# Design review: a minibinder for a RelE/StbE toxin

The target is the RelE/StbE replicon stabilization toxin from Methanosarcina.

Target sequence: MKYVRVILTPEAADAYNSLMSKAPESKQEEIILNAFLQKVELLKENVHYGQPIAKKLIPAEYKTRYGITNLFRVELPNFWRMLYTLTAGSSGIEILVLVLDIIDHKKYDRKFGYKK

Starting minibinder sequence: DTWIIFRVRAIPKKDEPGGFYLVMAMQNDNGVYAVTIYIRGKRNDTREYPARSREEAERIARELEEEYRRR

Here is the predicted structure of the unmutated complex.
Amino acid sequence: MKYVRVILTPEAADAYNSLMSKAPESKQEEIILNAFLQKVELLKENVHYGQPIAKKLIPAEYKTRYGITNLFRVELPNFWRMLYTLTAGSSGIEILVLVLDIIDHKKYDRKFGYKK
Amino acid sequence: DTWIIFRVRAIPKKDEPGGFYLVMAMQNDNGVYAVTIYIRGKRNDTREYPARSREEAERIARELEEEYRRR
């Protein structure tokens, strides 16, 4: 099996830190945070766990900022979603999971152009 | 290990459509700093450079960005 490294972008890290700071006083954020952490562990066992997003539907901002050619979506509680991309690491046995965003359904719809 | 990127730049390859270099300055949850460059295209590769501080990581990242823009 390949080794998996999980890396958060600045946007994903901001969301993760916000969830971390709110969880002690909010069950909603605690539930979302714990689900995210659980899904990260699942991804370490199966990097294709997420639902693939068709290449033509990948938001342009991800292509511009990160040069990605694949995108996956994982559903989280309360209509939150985690978006990640896969790339090969420096060795033939390492896979990198780049977490691009951890966002609610409003932000998700905005990124994919469903709302203005 | 979980890593957080605090600086990222994508640099398109001049002679390879769809190819790019991705330069990332990042820190893990133990406070270790590094700069990673992902090379994507016909050949994929990844190179890592240690850094002792955030400022050094940013300096290394900017130097790599400049170097790879010349390629």

All structures and binding outcomes here are computed predictions, and none has been checked by experiment.

## Variant 1: W3M+A10Y

W3M+A10Y lowers predicted affinity relative to the starting design. In the binder's first strand, a large indole gives way to flexible methionine, and a methyl group grows into a phenol. Neither design docks convincingly, so contacts cannot explain the loss or assign it to one substitution. The start remains the running best.

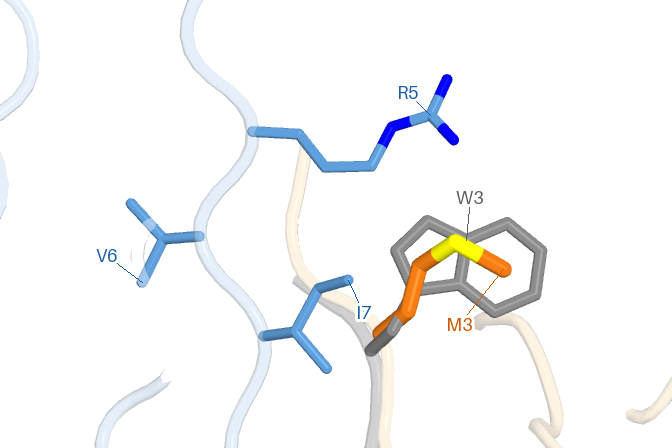
W3M near target Arg5, Val6 and Ile7, with the old side chain gray, the new one orange and target residues blue. These views use one predicted model apiece and draw its polar contacts as dashes; some don't hold up in repeat predictions, and the text doesn't count them.

## Variant 2: I5K+Y38M

For predicted binding, I5K+Y38M is detrimental. It puts a positive charge in place of hydrophobic Ile5 in the binder's first strand and removes an aromatic ring from the third. Placement on the target is uncertain before and after, leaving the cause open, and both substitutions are dropped.

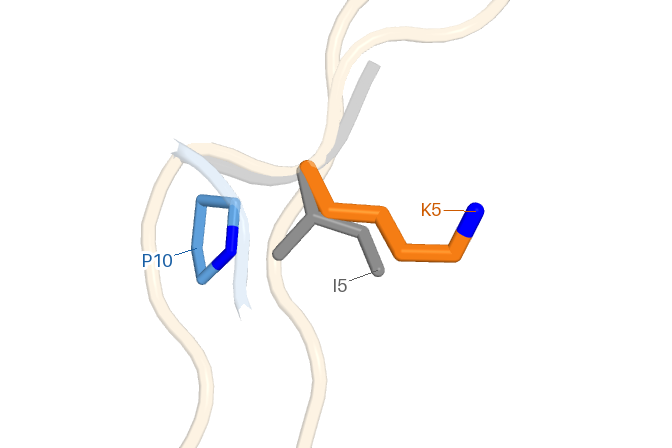
I5K near target Pro10, with the old binder laid onto the new pose.

## Variant 3: F6V+M26D

F6V+M26D: a worse binder in the model. Binder Phe6, in the first strand, shrinks to valine, while Met26, in the second, becomes a short acid. Losing nonpolar surface could harm either the fold or the interface, but no reliable complex is available to tell. The pair is not kept.

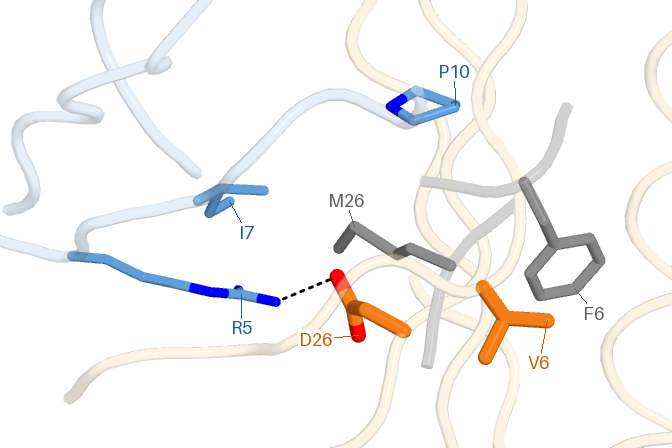
M26D and F6V with target Arg5, Ile7 and Pro10.

## Variant 4: I5E+R40Q

The calculations indicate that I5E+R40Q disfavors complex formation. Binder Ile5 turns acidic and Arg40, in the third strand, loses its positive charge, so the binder becomes more negative overall. With the binding geometry still unresolved, neither change can be singled out, and the start stays in place.

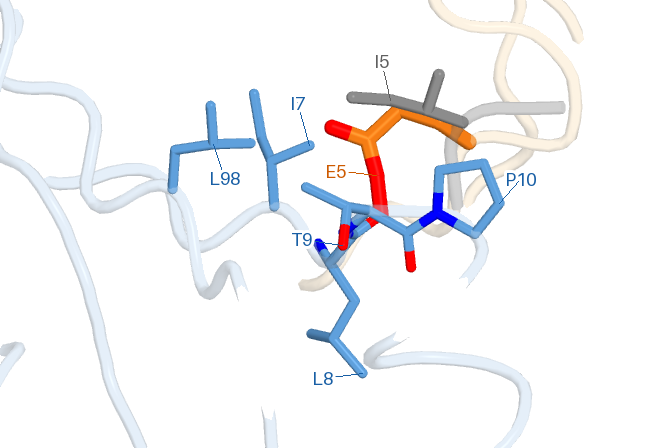
I5E with target Ile7, Leu8, Thr9, Pro10 and Leu98.

## Variant 5: E48D

E48D leaves predicted affinity about unchanged. The shorter acid, in the binder's fourth strand, forms a salt bridge with target Arg5 but also lies near the like charge of target Glu94. Attraction and repulsion may partly cancel, though the start offers no dependable contacts for comparison. The binder keeps Glu48.

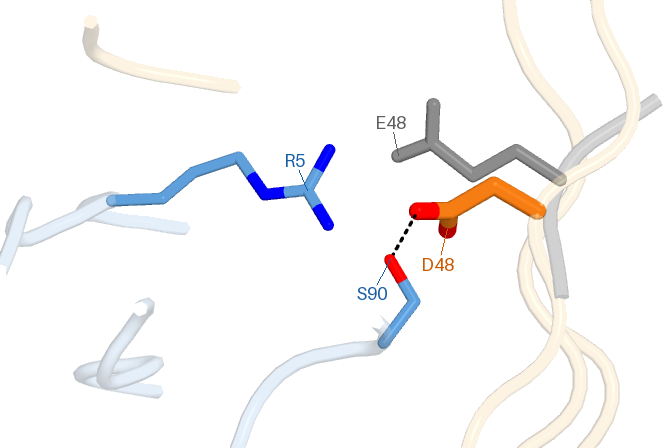
E48D with target Arg5 and Ser90.

## Variant 6: V8D

For modelled binding, V8D is roughly neutral. A small hydrophobic side chain in the binder's first strand becomes a carboxylate, and neither version settles into a trustworthy position on the target. Such a tie says little about whether the site accepts charge. Binder Val8 is retained.

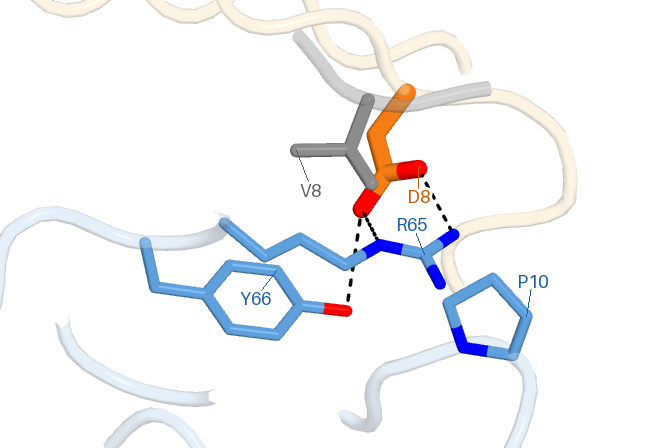
V8D with target Pro10, Arg65 and Tyr66.

## Variant 7: T2Y+W3L

T2Y+W3L: a weaker predicted binder. The binder gains an aromatic ring in its N-terminal loop and loses one next door, where the first strand begins. There is no well-defined interface from which to read a cause, and the pair is set aside.

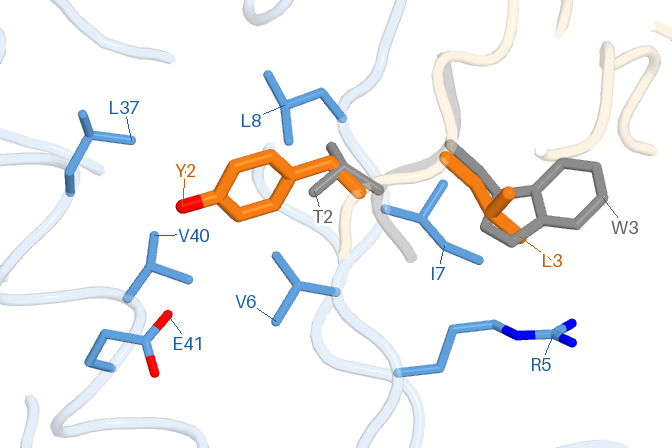
W3L and T2Y with target Arg5 through Leu8, Leu37, Val40 and Glu41.

## Variant 8: Y38I

The calculations indicate that Y38I strongly favors complex formation. The binder now has a well-defined position, yet its new Ile38, in the third strand, only grazes target Thr87 and Leu96. So little contact does not explain so large a gain. Tyrosine may have been too bulky for a close approach, or the β-branched isoleucine may suit the strand better. This variant becomes the running best.

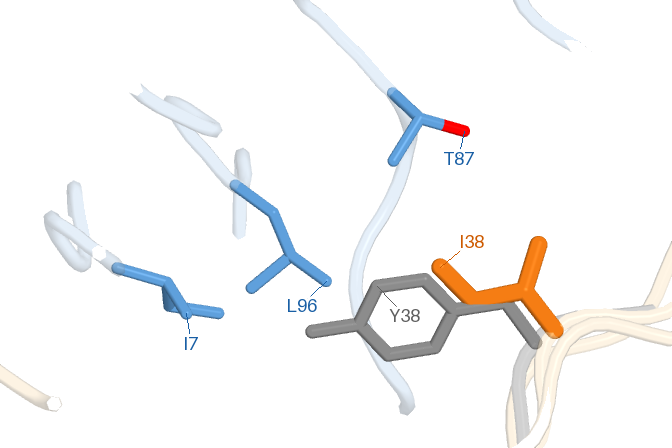
Y38I with target Ile7, Thr87 and Leu96.

## Variant 9: A10L

Added to Y38I, A10L raises predicted affinity. Ala10, in the binder's first strand, scarcely reaches target Thr64 and Arg65, whereas leucine rests against the target's helical residues Arg65 and Tyr66. The longer side chain probably helps by covering nonpolar surface, which both an arginine stem and a tyrosine ring can offer. The running best now carries Y38I+A10L.

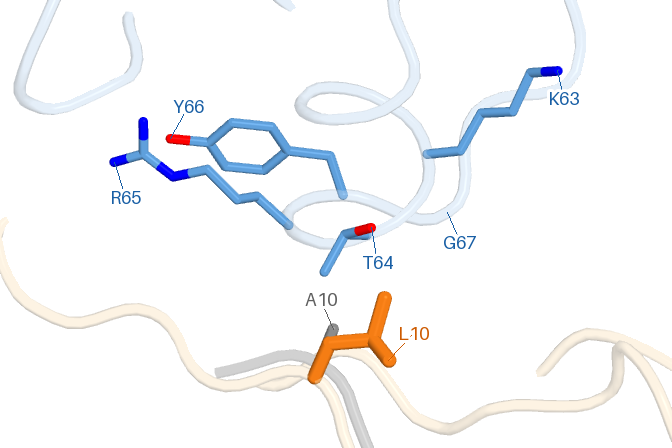
A10L with target Lys63 through Gly67.

## Variant 10: V8L

For predicted binding, V8L is about neutral. Binder Val8 already contacts target Tyr66, and leucine keeps that contact while reaching target Pro10 as well. However, binder Leu22 loses its own contact with Tyr66, so the extra bulk appears to redistribute packing without a net gain. The running best keeps valine.

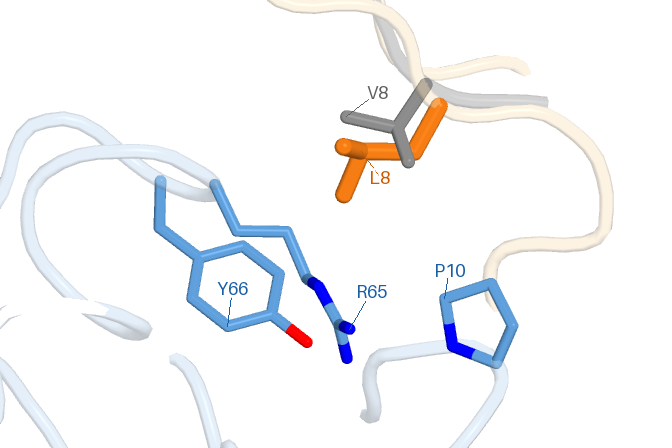
V8L with target Pro10, Arg65 and Tyr66.

## Variant 11: I5H+L10V

I5H+L10V: a far worse binder by prediction. In the running best, binder Ile5 lies along target Ile7, Leu8, Thr9 and Pro10 and shares a backbone hydrogen bond with Leu8, while binder Leu10 covers target Arg65 and Tyr66. After the substitutions, the binder can no longer be placed reliably. Polar histidine may disturb the strand pairing, and valine may fall short of the target helix, but their effects are not separated. Neither is carried forward.

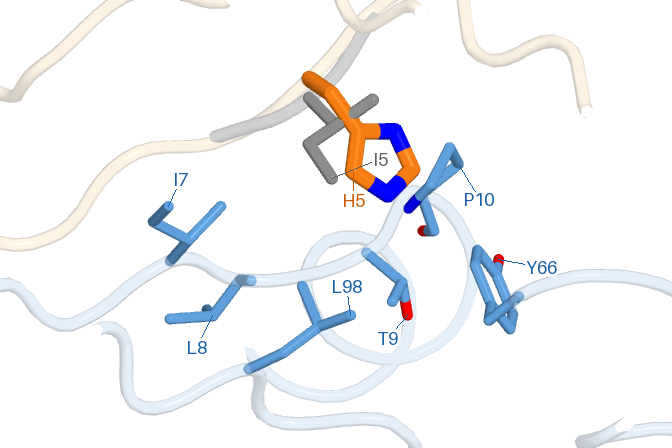
I5H with target Ile7 through Pro10, Tyr66 and Leu98, the variant laid onto the earlier design's pose.

## Variant 12: F20Y

The calculations indicate that F20Y is essentially neutral toward complex formation. Phe20, in the binder's second strand, sits against the target loop at Gly67. Tyrosine preserves this contact and adds a hydrogen bond to the glycine backbone. That bond may only repay the cost of taking the hydroxyl out of water, and the binder keeps Phe20.

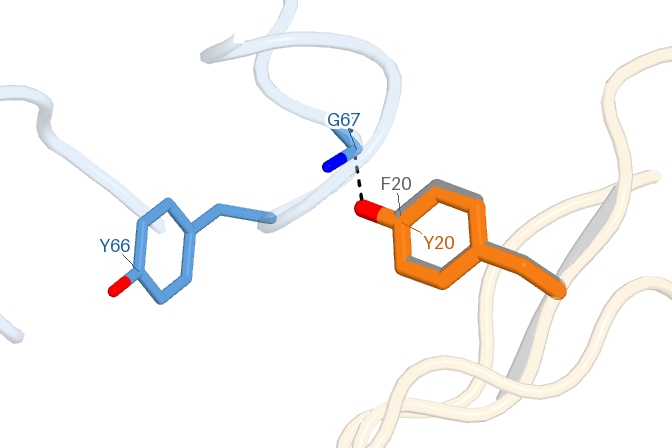
F20Y with target Tyr66 and Gly67.

## Variant 13: L22Y

L22Y sharply lowers predicted affinity. Position 22, in the binder's second strand, meets target Tyr66 with either side chain. The losses appear elsewhere: binder Val8 parts from target Tyr66, and binder Leu10 from target Arg65. The larger, rigid ring probably crowds this cluster and pushes its neighbors off the helix. Binder Leu22 stays.

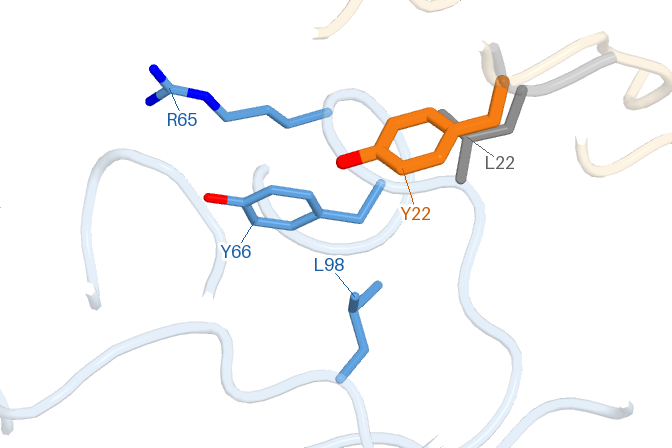
L22Y with target Arg65, Tyr66 and Leu98.

## Variant 14: I4M+L10E

For modelled binding, I4M+L10E is highly detrimental. In the binder's first strand, Ile4 contacts target Ala13, and methionine extends this to target Leu8 and Tyr16. Binder Glu10, however, gives up leucine's close fit against target Arg65 and Tyr66 and merely brushes Thr64, Arg65 and Gly67, forming no salt bridge with the arginine. That lost packing is the likelier cause, although the paired change cannot prove it. Both substitutions are dropped.

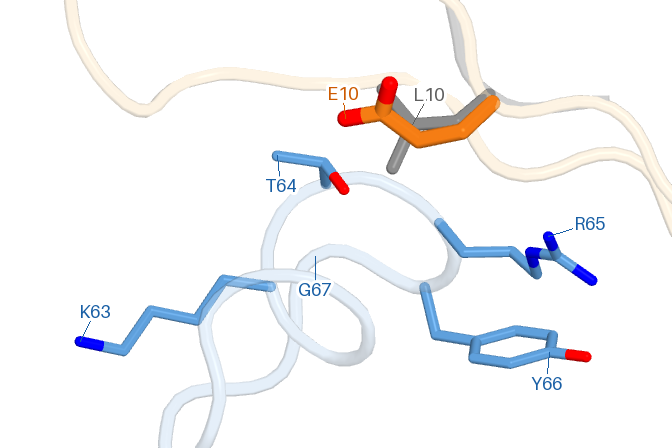
L10E with target Lys63 through Gly67.

## Variant 15: R40L

R40L: a much weaker binder in the model. From the binder's third strand, Arg40 hydrogen-bonds to target Thr87 and to the backbone of Ala88. A leucine side chain can make neither bond and only skims target Gly67. Binder Leu10 gains a contact with that glycine, but this does not make up the loss. The site appears to need arginine's reach and hydrogen-bond donors, and the running best is unchanged.

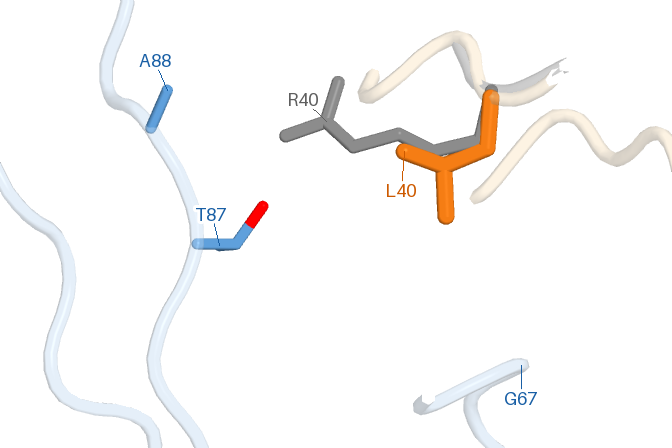
R40L with target Gly67, Thr87 and Ala88.

## Variant 16: L10Y

The calculations indicate that L10Y makes little difference to complex formation. Binder Tyr10 retains leucine's contacts with target Arg65 and Tyr66 and spreads onto Thr64 and Gly67. The wider footprint brings no clear benefit, suggesting that leucine already covers the surface that matters. Leu10 remains in the binder.

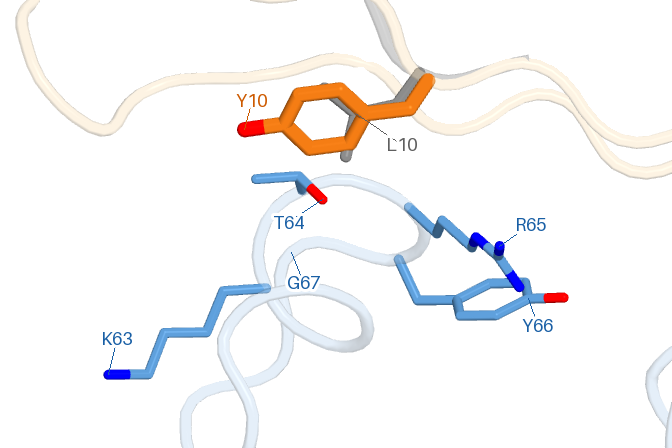
L10Y with target Lys63 through Gly67.

## Variant 17: T2I+I4K

T2I+I4K raises predicted affinity. Thr2, in the binder's N-terminal loop, makes only glancing contact with target Val6, Leu8 and Lys44, whereas isoleucine settles against Leu8. Binder Lys4 keeps the contact that Ile4 makes with target Ala13, adds Tyr16 and hydrogen-bonds to Asn17. Its nonpolar stem and terminal amine seem well matched to this partly polar helix face. Either substitution or both could supply the gain, and they enter the running best together.

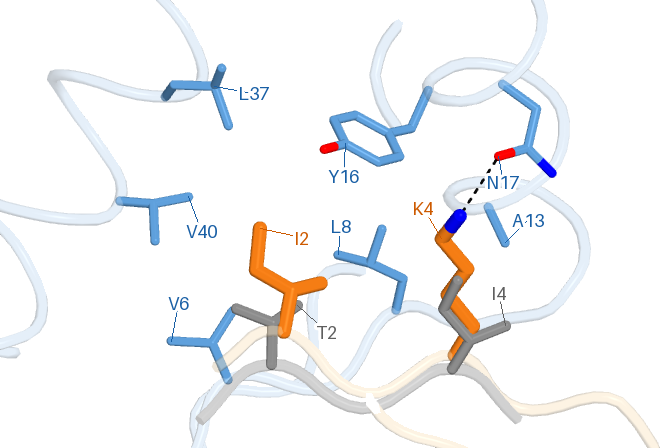
I4K and T2I with target Val6, Leu8, Ala13, Tyr16, Asn17, Leu37 and Val40.

## The best design and what the target wants

Variant 17 is the best design overall. It differs from the start by T2I+I4K+A10L+Y38I, ranks far above it and has a confidently predicted interface.

Final sequence: DIWKIFRVRLIPKKDEPGGFYLVMAMQNDNGVYAVTIIIRGKRNDTREYPARSREEAERIARELEEEYRRR

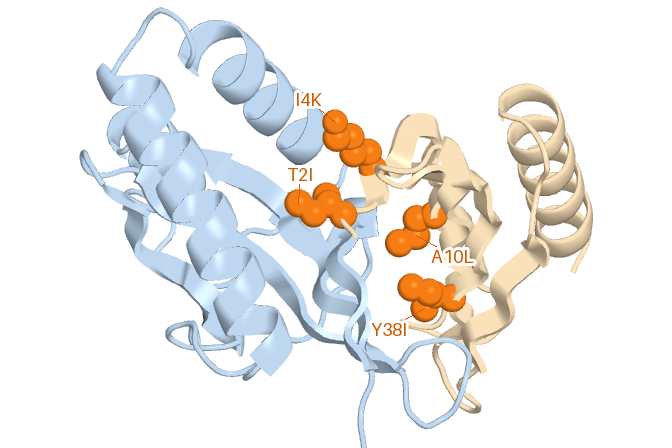
The whole final complex, with the target pale blue, the binder pale orange and side chains that differ from the start as orange spheres.

The predictions favor a binder that pairs a strand with the target's N-terminal strand. Binder Trp3 makes backbone hydrogen bonds with target Val6 and Leu8, and binder Ile5 with Leu8, while both residues and binder Met26 gather around target Ile7. Keeping these hydrophobic side chains is the safer course: every variant replacing one fares worse, though always alongside a second substitution. Nearby, the model prefers the combination of isoleucine at binder position 2, against target Leu8, and lysine at position 4, reaching target Asn17.

Around target Arg65 and Tyr66, the predictions favor a closely fitted nonpolar cluster from binder positions 8, 10 and 22. Valine or leucine serves at 8, and leucine or tyrosine at 10, where alanine appears too short and glutamate is suspect. Position 22 does far better with leucine than with tyrosine. On the binder's third strand, isoleucine is strongly preferred to tyrosine at 38, and Arg40 is worth preserving for its hydrogen bonds to target Thr87 and Ala88.

Binder Phe20 against target Gly67, binder Thr46 along target Ala88 to Ser90, and binder Glu48 paired with target Arg5 complete the interface. An added hydroxyl at position 20 or a shorter acid at 48 brings no predicted gain. The clearest things to avoid, according to the model, are bulk that displaces neighbors around target Tyr66 and a nonpolar replacement for binder Arg40.